# Reading the interface of a minibinder against a DUF2442 protein

The target was a DUF2442 domain-containing protein from Thalassobaculum, possibly just one domain of it. The site was a largely helical, hydrophobic surface with charged and polar residues around it.

Target sequence: MTEARPEEPFEFVWSVEYLGPEYLLSVTWRDGRTEEVDLAPLVFRYKILRPLRDLERFRQVAVDEYGNGLVWGDGPDLEVSPEQLRELIESQKGPRLRTSFFRRWMATRHLKQDDVAGLLNVSKRTVAGYATGSAAIDTPTSLAVGLIVGYAKAVTGPEVLTARVREIERYIAA

Starting binder, with three helices: MISERSREVLLAYQDYILELMPRLQAGGDPDFSDESVERVLSIADMLAEGRLTPKQQRTLDRIISG

Co-folded model of the target and the binder:
Amino acid sequence: MTEARPEEPFEFVWSVEYLGPEYLLSVTWRDGRTEEVDLAPLVFRYKILRPLRDLERFRQVAVDEYGNGLVWGDGPDLEVSPEQLRELIESQKGPRLRTSFFRRWMATRHLKQDDVAGLLNVSKRTVAGYATGSAAIDTPTSLAVGLIVGYAKAVTGPEVLTARVREIERYIAA
Amino acid sequence: MISERSREVLLAYQDYILELMPRLQAGGDPDFSDESVERVLSIADMLAEGRLTPKQQRTLDRIISG
């Protein structure tokens, strides 16, 4: 009886779609699941990915020839693996405001990091971390952004918290 | 000075936050640290009571009026 072989990678990419704002993508896996992923934390963390800060270049995202992640043109180091995508997707599940929406909010309202730091009662360094994805925007802080933008009271209960944050994001994007 | 309509919206959202936070924190969620909960409650109180510095008020005006 042959023992179980090492598991093959389960997550080959079938297609990718630019959603926006900023670095938000929709990834469809070969098993048919579609998931959103915000690549801002990678784009701002790794020097080799710095060319992707240009959104015109970022929008040129494509699926690797063999489905082994995402690629951007002929740049030999402009790629993101399925494992990186999965790590981001898992870390971005739940009721946290995603980095690209925080950045979009600041941009559309012409807010400097110091302005936001003063409103959120956090350091400017913390706001810089929110804007790059190096610091997670925890759930209470994410809701505070919603409070600041005047989101109306709607539904109570912990089971709807993720949906509430996504409503805030849609309000910001509009 | 925020408008009366904006104040009503902020007060309604503040009530939502105040109802939600203790329930989630009682569940032991690490994303709801005491510091983060205190931060959001302090922000809610600051907005509701109008205790904003001139700079904070200008920032808030940009966010709300768009």
């Amino acid at each position: 009886m042959t023992e179980a072989r090492p598991e093959e990678p389960f997550e080959f990419v079938w297609s990718v779609e630019y959603l926006g704002p900023e670095y938000l993508l929709s990834v469809t896996w070969r098993d048919g699941r579609t998931e959103e992923v915000d690549l801002a934390p990678l784009v701002f963390r790794y020097k080799i990915l710095r060319p992707l800060r240009d959104l015109e270049r970022f929008r040129q995202v494509a699926v690797d020839e063999y489905g082994n992640g995402l690629v951007w043109g002929d740049g030999p180091d402009l790629e993101v693996s399925p494992e990186q995508l999965r790590e981001l997707i898992e870390s971005q599940k739940g009721p946290r405001l995603r980095t690209s929406f925080f950045r979009r909010w600041m941009a559309t309202r012409h807010l400097k990091q110091d302005d936001v730091a003063g409103l959120l009662n956090v350091s400017k360094r913390t706001v810089a971390g929110y804007a790059t994805g190096s610091a997670a925007i925890d759930t209470p802080t994410s809701l505070a952004v919603g409070l600041i933008v005047g989101y109306a009271k709607a539904v109570t209960g912990p089971e709807v918290l993720t949906a509430r944050v996504r409503e805030i994001e849609r309000y910001i994007a509009a | 000075m925020i408008s009366e309509r904006s104040r009503e919206v902020l007060l309604a959202y503040q009530d939502y936050i105040l109802e939600l936070m203790p329930r989630l924190q009682a569940g032991g969620d690490p994303d709801f640290s005491d510091e983060s909960v205190e931060r959001v409650l302090s922000i809610a109180d600051m907005l509701a009571e109008g205790r904003l510095t001139p700079k904070q008020q200008r920032t808030l005006d940009r966010i709300i009026s768009g």

All structures and outcomes here came from computation, and none from experiment. Each variant was made from, and compared with, the best design so far, called the template. Residues numbered up to 66 are the binder's, and higher numbers are the target's.

## Variant 1: Val9→Ile, Asp31→Arg

Val9→Ile with Asp31→Arg came out behind in the prediction, and no reliable complex emerged. Val9 had rested on target Gly150, while the loop residue Asp31 had a salt bridge to Arg96 and hydrogen bonds to Thr139. Arginine there would plausibly repel Arg96, though the larger isoleucine may also have mattered.

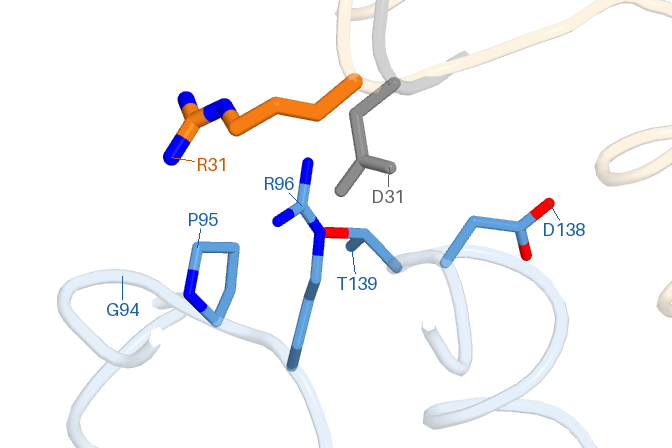
Asp31→Arg laid onto the earlier pose near Arg96 and Thr139, with the old side chain gray, the new one orange and target residues blue. Throughout, dashed lines are the polar contacts of just the one model drawn; the description keeps to bonds found in a majority of the models.

## Variant 2: Val40→Ala, Arg62→Tyr

Predicted binding was reduced by Val40→Ala and Arg62→Tyr, and the binder's placement became uncertain. Val40, in helix 2, had touched target Pro140 and Ala144, and Arg62, in helix 3, had paired with Asp115. Less hydrophobic surface or the missing positive charge could account for it.

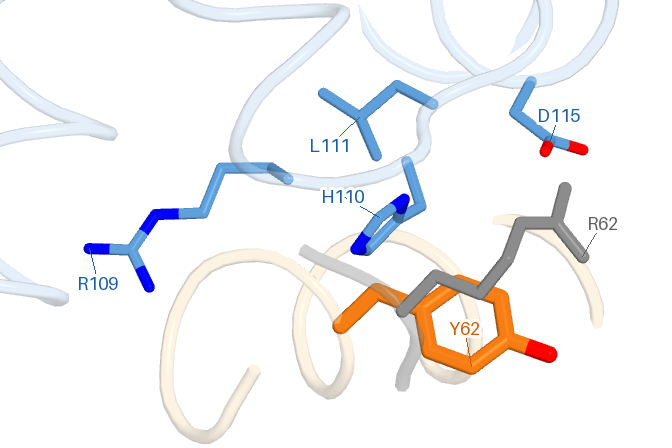
Arg62→Tyr beside target Arg109, His110, Leu111 and Asp115.

## Variant 3: Leu20→Val, Arg39→Glu

Leu20→Val plus Arg39→Glu fell far behind in the prediction, without a dependable pose. Leu20 had only grazed target Gly157 and Leu161, and Arg39 had lain against Val122. Glutamate near Asp138 might be unfavorable, and valine suits a helix less well than leucine.

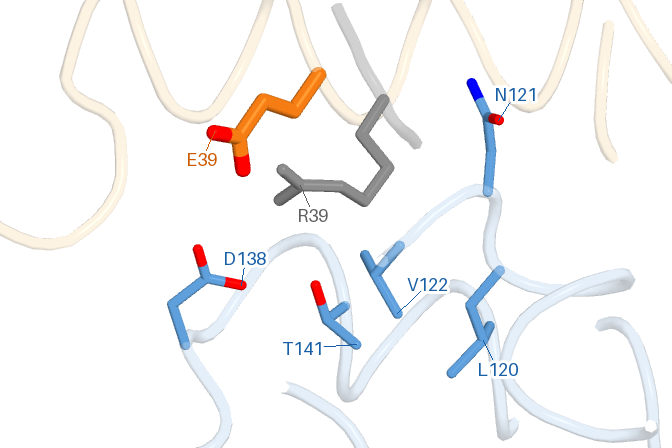
Arg39→Glu near target Val122, Asp138 and Thr141.

## Variant 4: Leu10→Phe, Ile63→Leu

With Leu10→Phe and Ile63→Leu, predicted binding was greatly improved, and this became the template. Position 10, in helix 1, moved from target Leu147 to Gly150 and Tyr151. Glycine leaves room for a flat ring, which probably suited phenylalanine. Leu63 kept Trp105 and Leu111, left Ile148 and Val149, and hydrogen-bonded through its backbone to Arg109.

The whole binder also shifted, bringing Ile2 onto Tyr151 and Val155 and giving Ser6 a hydrogen bond to the Ala154 backbone. Neither edit could be credited alone.

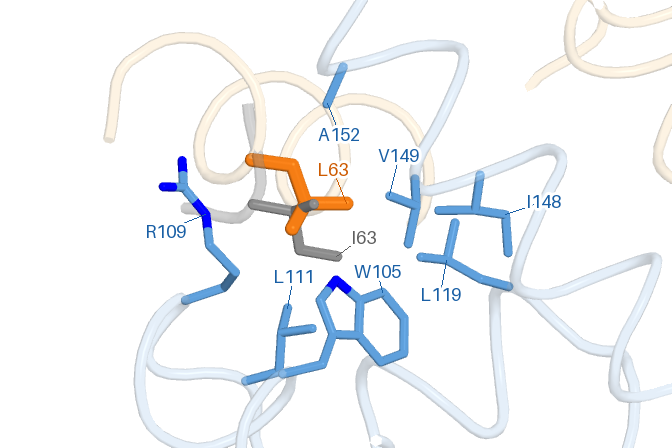
Ile63→Leu among target Trp105, Arg109, Leu111 and Ile148.

## Variant 5: Val40→Phe, Thr59→Val

Val40→Phe and Thr59→Val left predicted binding essentially unchanged, so the template stayed. Phe40 reached beyond target Pro140 to Leu143, Ala144 and Leu147, while Val59 touched Asp115 and Leu119 as threonine had. There was apparently room for a ring at position 40, but the added contact brought no net gain.

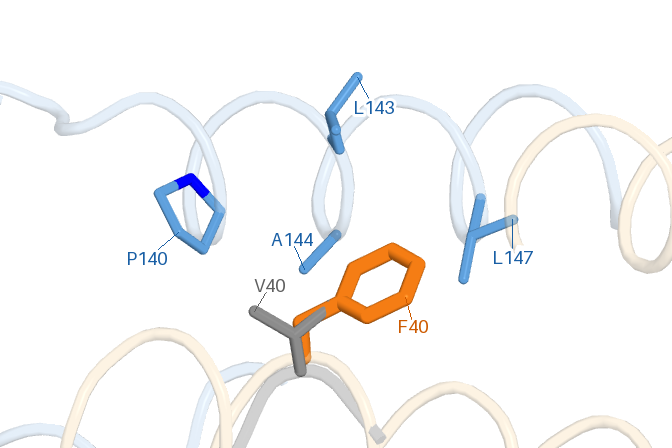
Val40→Phe with target Pro140, Leu143, Ala144 and Leu147.

## Variant 6: Ile2→Leu, Gln14→Ala, Met21→Leu

The prediction was about level for Ile2→Leu, Gln14→Ala and Met21→Leu, which were not kept. Leu2 held target Tyr151 but lost Val155, Ala14 scarcely reached the Leu147 that glutamine had touched, and Leu21 took over methionine's contact with Leu143. These positions seemed fairly tolerant.

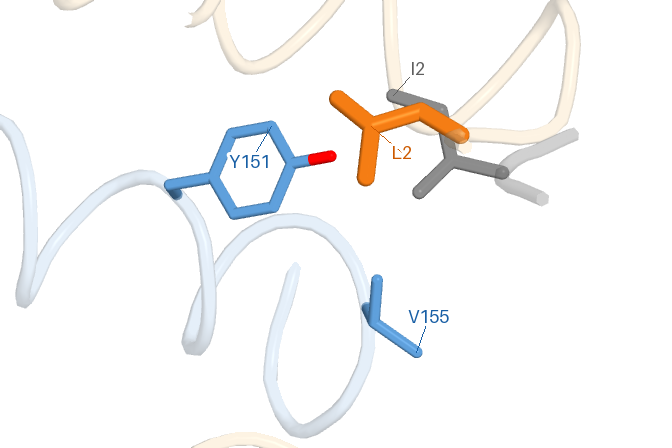
Ile2→Leu next to target Tyr151 and Val155.

## Variant 7: Lys55→His, Ile64→Asp

Lys55→His together with Ile64→Asp was expected to hurt badly. Histidine traded lysine's salt bridge with target Asp114 for simple contact and a hydrogen bond to Asp115. Ile64 had covered Ala152 and Val155, whereas aspartate only brushed Val155. A weakened charge pair and a carboxylate beside a nonpolar patch were both plausible costs.

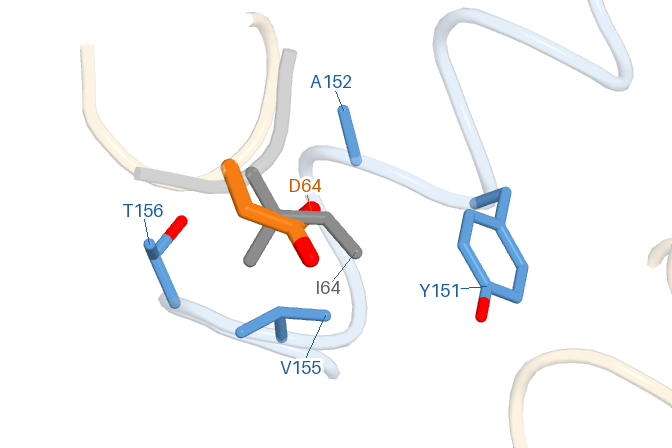
Ile64→Asp near target Tyr151, Ala152 and Val155.

## Variant 8: Ser6→Met, Leu60→Trp

Ser6→Met and Leu60→Trp sharply reduced predicted binding, leaving no trustworthy pose. Methionine could not replace serine's side-chain hydrogen bond to the backbone of target Ala154. Leu60 had sat against Leu119 and Tyr151, where tryptophan may have been too bulky.

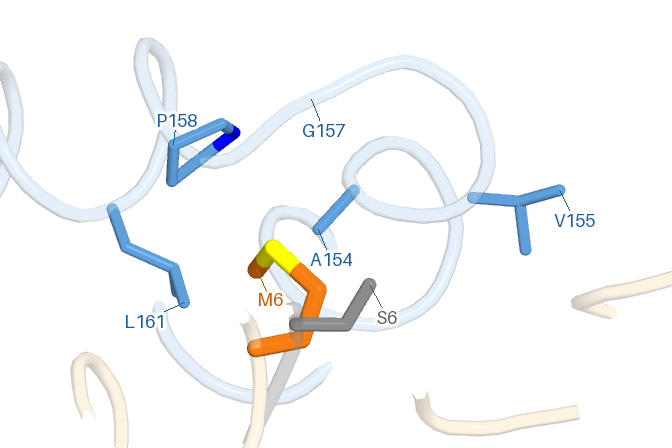
Ser6→Met beside target Ala154, Val155 and Pro158.

## Variant 9: Val9→Ser, Glu19→Pro, Leu47→Arg

The combination of Val9→Ser, Glu19→Pro and Leu47→Arg came out far behind in the prediction, with the complex unresolved. Val9 had contacted target Pro158 and Leu161, and Leu47 had nestled against Leu147, Ile148 and Tyr151, so polar side chains replaced nonpolar ones at hydrophobic contacts. Glu19 had no consistent partner, but proline could have disrupted helix 1.

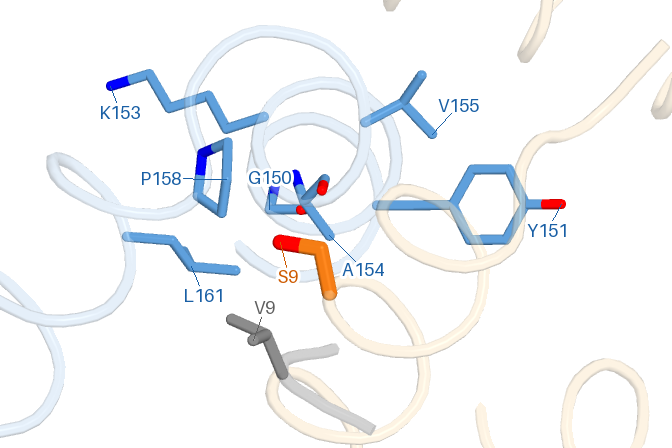
Val9→Ser laid onto the earlier pose near target Ala154, Pro158 and Leu161.

## Variant 10: Leu47→Gln, Ile64→Leu

Predicted binding dropped steeply with Leu47→Gln and Ile64→Leu, and no firm pose was found. Glutamine would put an amide on the hydrophobic patch around target Leu147 and Ile148. Leu64 preserved the chemistry that had faced Ala152 and Val155, but its different branching could also have cost something.

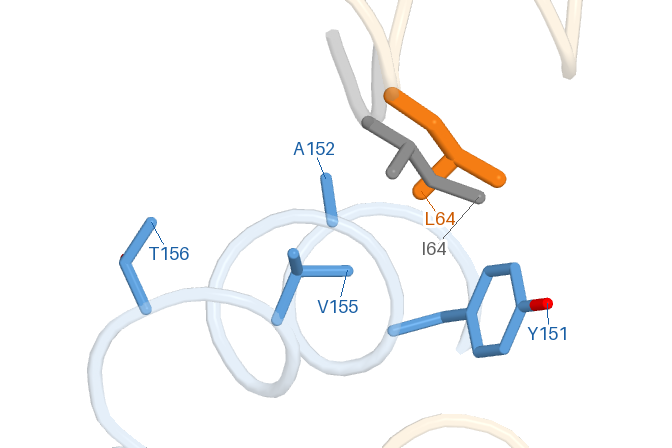
Ile64→Leu near target Tyr151, Ala152 and Val155.

## Variant 11: Leu47→Val, Leu63→Gln

Leu47→Val with Leu63→Gln was expected to hurt a great deal, and the binder had no convincing placement. Valine is nonpolar but may have been too short for leucine's patch at target Leu147, Ile148 and Tyr151. Glutamine would bring a polar group to where Leu63 had met Trp105, Arg109 and Leu111.

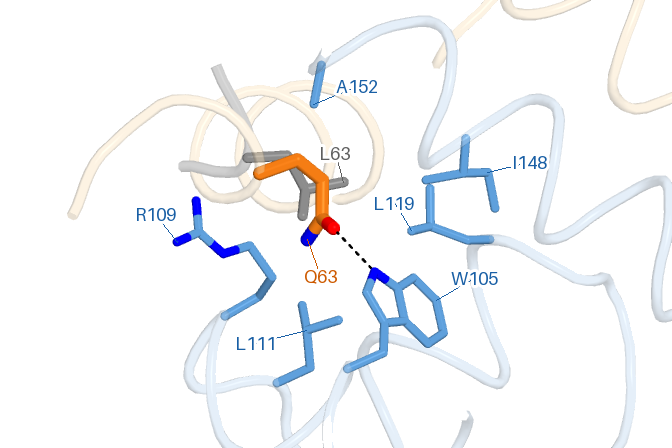
Leu63→Gln among target Trp105, Arg109 and Leu111.

## Variant 12: Ser36→Met, Arg39→Ile

After Ser36→Met and Arg39→Ile, predicted binding was much reduced and the pose was indeterminate. Ser36 had sat against target Pro140, while Arg39 had touched Val122 and hydrogen-bonded to Thr141. Isoleucine's side chain cannot make that bond, and methionine may have crowded the proline.

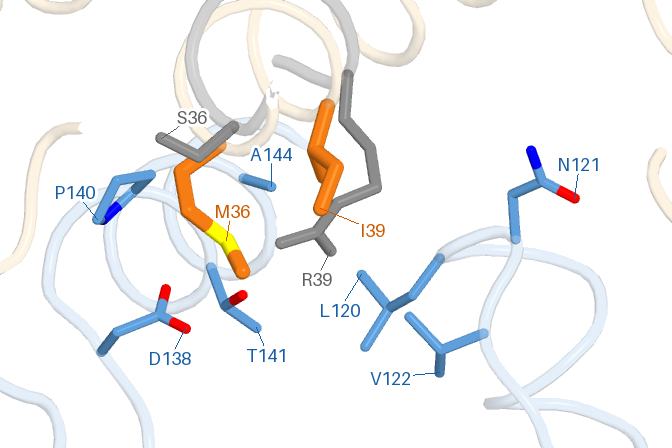
Arg39→Ile and Ser36→Met near target Val122, Pro140 and Thr141.

## Variant 13: Ile17→Val, Leu24→Tyr, Gly66→Gln

Ile17→Val, Leu24→Tyr and Gly66→Gln came out ahead in the prediction and were all carried into a new template. Leu24 had touched only target Pro95, but tyrosine also reached Thr139, Leu143 and Tyr171, a mixed surface suited to a ring with a polar tip. Val17 retained Leu143 and Leu147, and position 66 still only skimmed Arg109.

Elsewhere, Tyr13 gained Leu147 and Arg164, while Leu63 lost its backbone hydrogen bond. Tyr24 was the most visible change, though it was never tested alone.

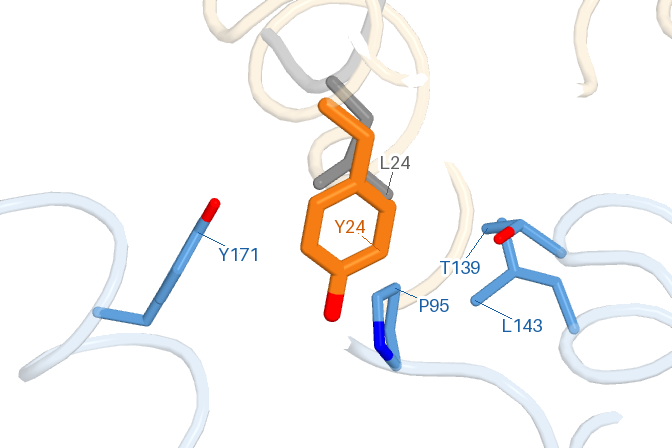
Leu24→Tyr with target Pro95, Thr139, Leu143 and Tyr171.

## Variant 14: Phe32→Leu, Ile64→Val

Phe32→Leu and Ile64→Val greatly reduced predicted binding. Leu32 kept target Pro140 but lost Thr139, and Val64 stayed on Tyr151 while exchanging Val155 for Ala152. Helix 1 also lost contacts with Val155, Ile168 and Ile172, suggesting that these smaller side chains altered how the binder sat.

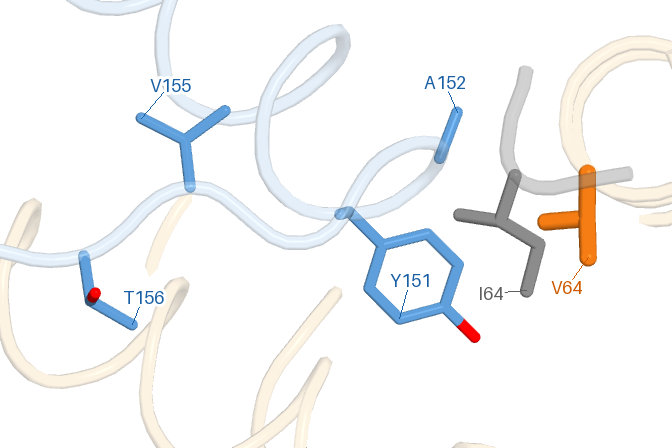
Ile64→Val beside target Tyr151, Ala152 and Val155.

## Variant 15: Tyr13→Ser, Tyr24→Val, Arg39→Gln

The prediction put Tyr13→Ser, Tyr24→Val and Arg39→Gln far behind, with no credible complex. Tyr13 had hydrogen-bonded to the backbone of target Gly146 and lain among Leu147, Gly150, Leu161, Arg164 and Val165, a space serine could hardly fill. The ring at position 24 and arginine's reach to Thr141 went too, so the cause could not be isolated.

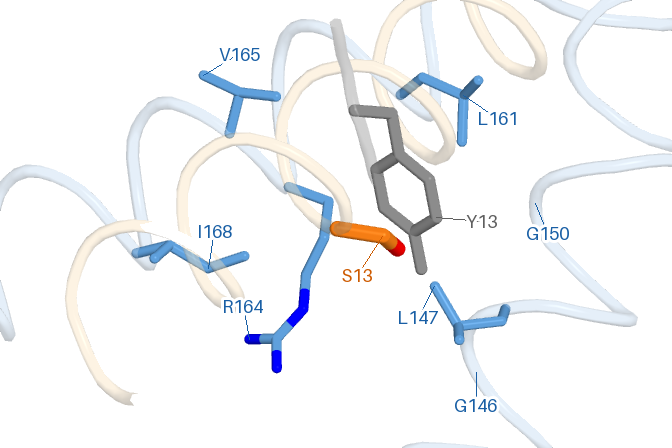
Tyr13→Ser laid onto the earlier pose among target Gly146, Leu147, Leu161 and Arg164.

## Variant 16: Arg39→Tyr, Val40→Ile

Arg39→Tyr plus Val40→Ile was expected to hurt. Tyr39 swapped the hydrogen bond to target Thr141 for one to the Leu120 backbone and touched Leu120, Pro140 and Ala144. Ile40 added Leu143 to Pro140. These richer local contacts did not explain the decline, although Tyr13 lost Arg164 and Leu20 lost Leu143.

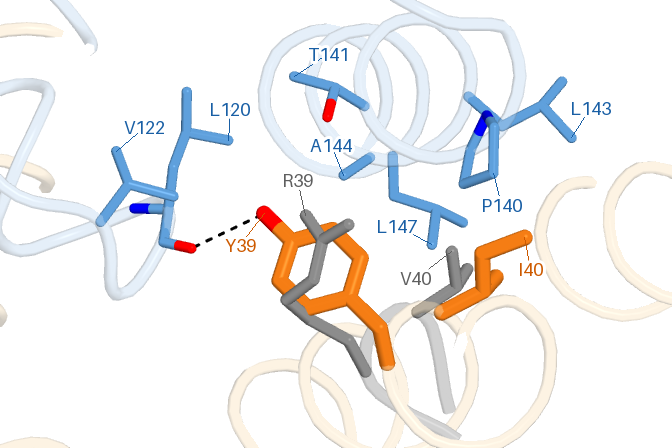
Arg39→Tyr and Val40→Ile near target Leu120, Pro140, Thr141 and Leu143.

## Variant 17: Ser36→Gln, Leu47→Phe, Leu60→Phe

Predicted binding was heavily reduced by Ser36→Gln, Leu47→Phe and Leu60→Phe, and no pose could be relied on. All three enlarged side chains that already touched the target: Ser36 at Pro140, Leu47 around Ile148 and Tyr151, and Leu60 at Leu119 and Tyr151. Overcrowding was a reasonable guess.

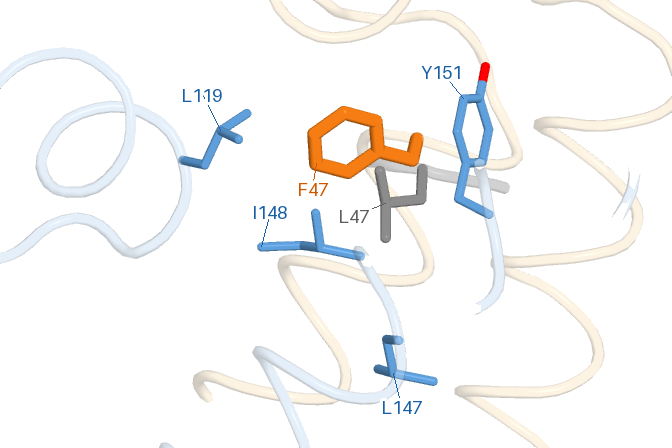
Leu47→Phe laid onto the earlier pose near target Leu147, Ile148 and Tyr151.

## Variant 18: Phe10→Leu, Ala44→Leu, Lys55→Phe

Phe10→Leu, Ala44→Leu and Lys55→Phe landed far behind in the prediction. Phe10 had covered target Leu147, Gly150 and Tyr151, whereas leucine made only glancing contact. Leu44 pressed more closely on Leu147 than alanine had, and Phe55 touched Asp114 and Asp115 without lysine's salt bridges. The binder shifted, and Ile2 and Ser6 lost Val155. This fitted a role for Phe10 in setting the pose, without proving it.

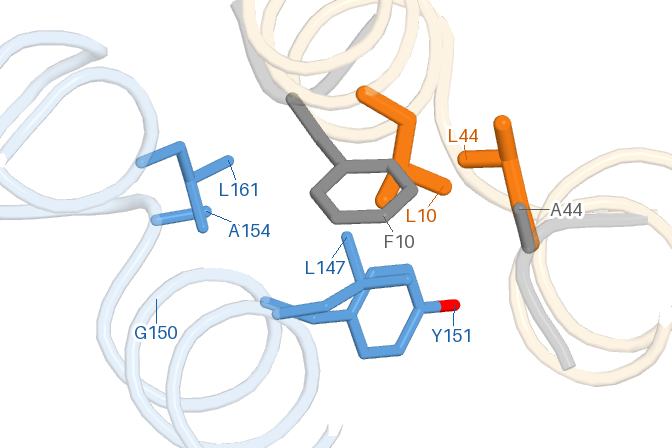
Phe10→Leu and Ala44→Leu near target Leu147, Gly150 and Tyr151.

## The best design and what the predictions favor

Variant 13 was the best overall, carrying Leu10→Phe, Ile17→Val, Leu24→Tyr, Ile63→Leu and Gly66→Gln. It came out far ahead of the start in the prediction, with a confidently modelled interface.

Final sequence: MISERSREVFLAYQDYVLELMPRYQAGGDPDFSDESVERVLSIADMLAEGRLTPKQQRTLDRLISQ

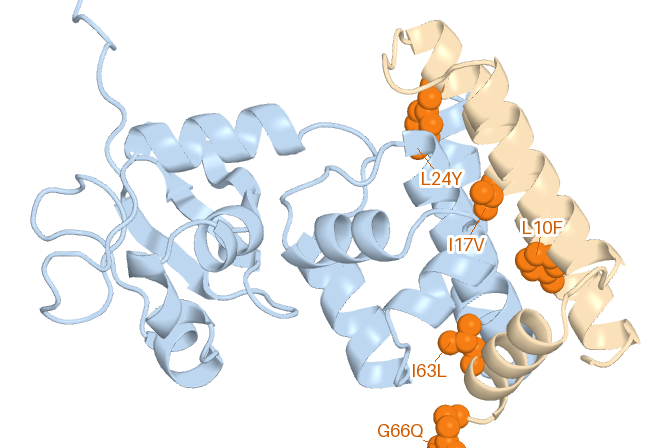
The whole final complex, with the target pale blue, the binder pale orange and side chains that differ from the start as orange spheres.

Every variant combined edits, so preferences at single positions remain inferences. Along helix 1, the predictions favored aromatic rings: Phe10 over target Gly150 and Tyr151, Tyr13 beside Gly146, and Tyr24 between Pro95 and Tyr171. Phe32 added a ring at Pro140. On helices 2 and 3, they favored closely fitted aliphatic side chains, namely Leu47, Leu60, Leu63 and Ile64.

Around that core, they favored Asp31 facing target Arg96, positive Lys55 and Arg62 by the acidic Asp114 and Asp115, Arg39 reaching Thr141, and small serines at 6 and 36. Positions 2, 14, 21, 40 and 59 looked more forgiving, though not to every edit.

The changes to avoid, on these predictions, were polar residues on the hydrophobic patches, lost or reversed charges at the rim, smaller replacements for the rings, and extra bulk at positions 6, 36, 47 and 60.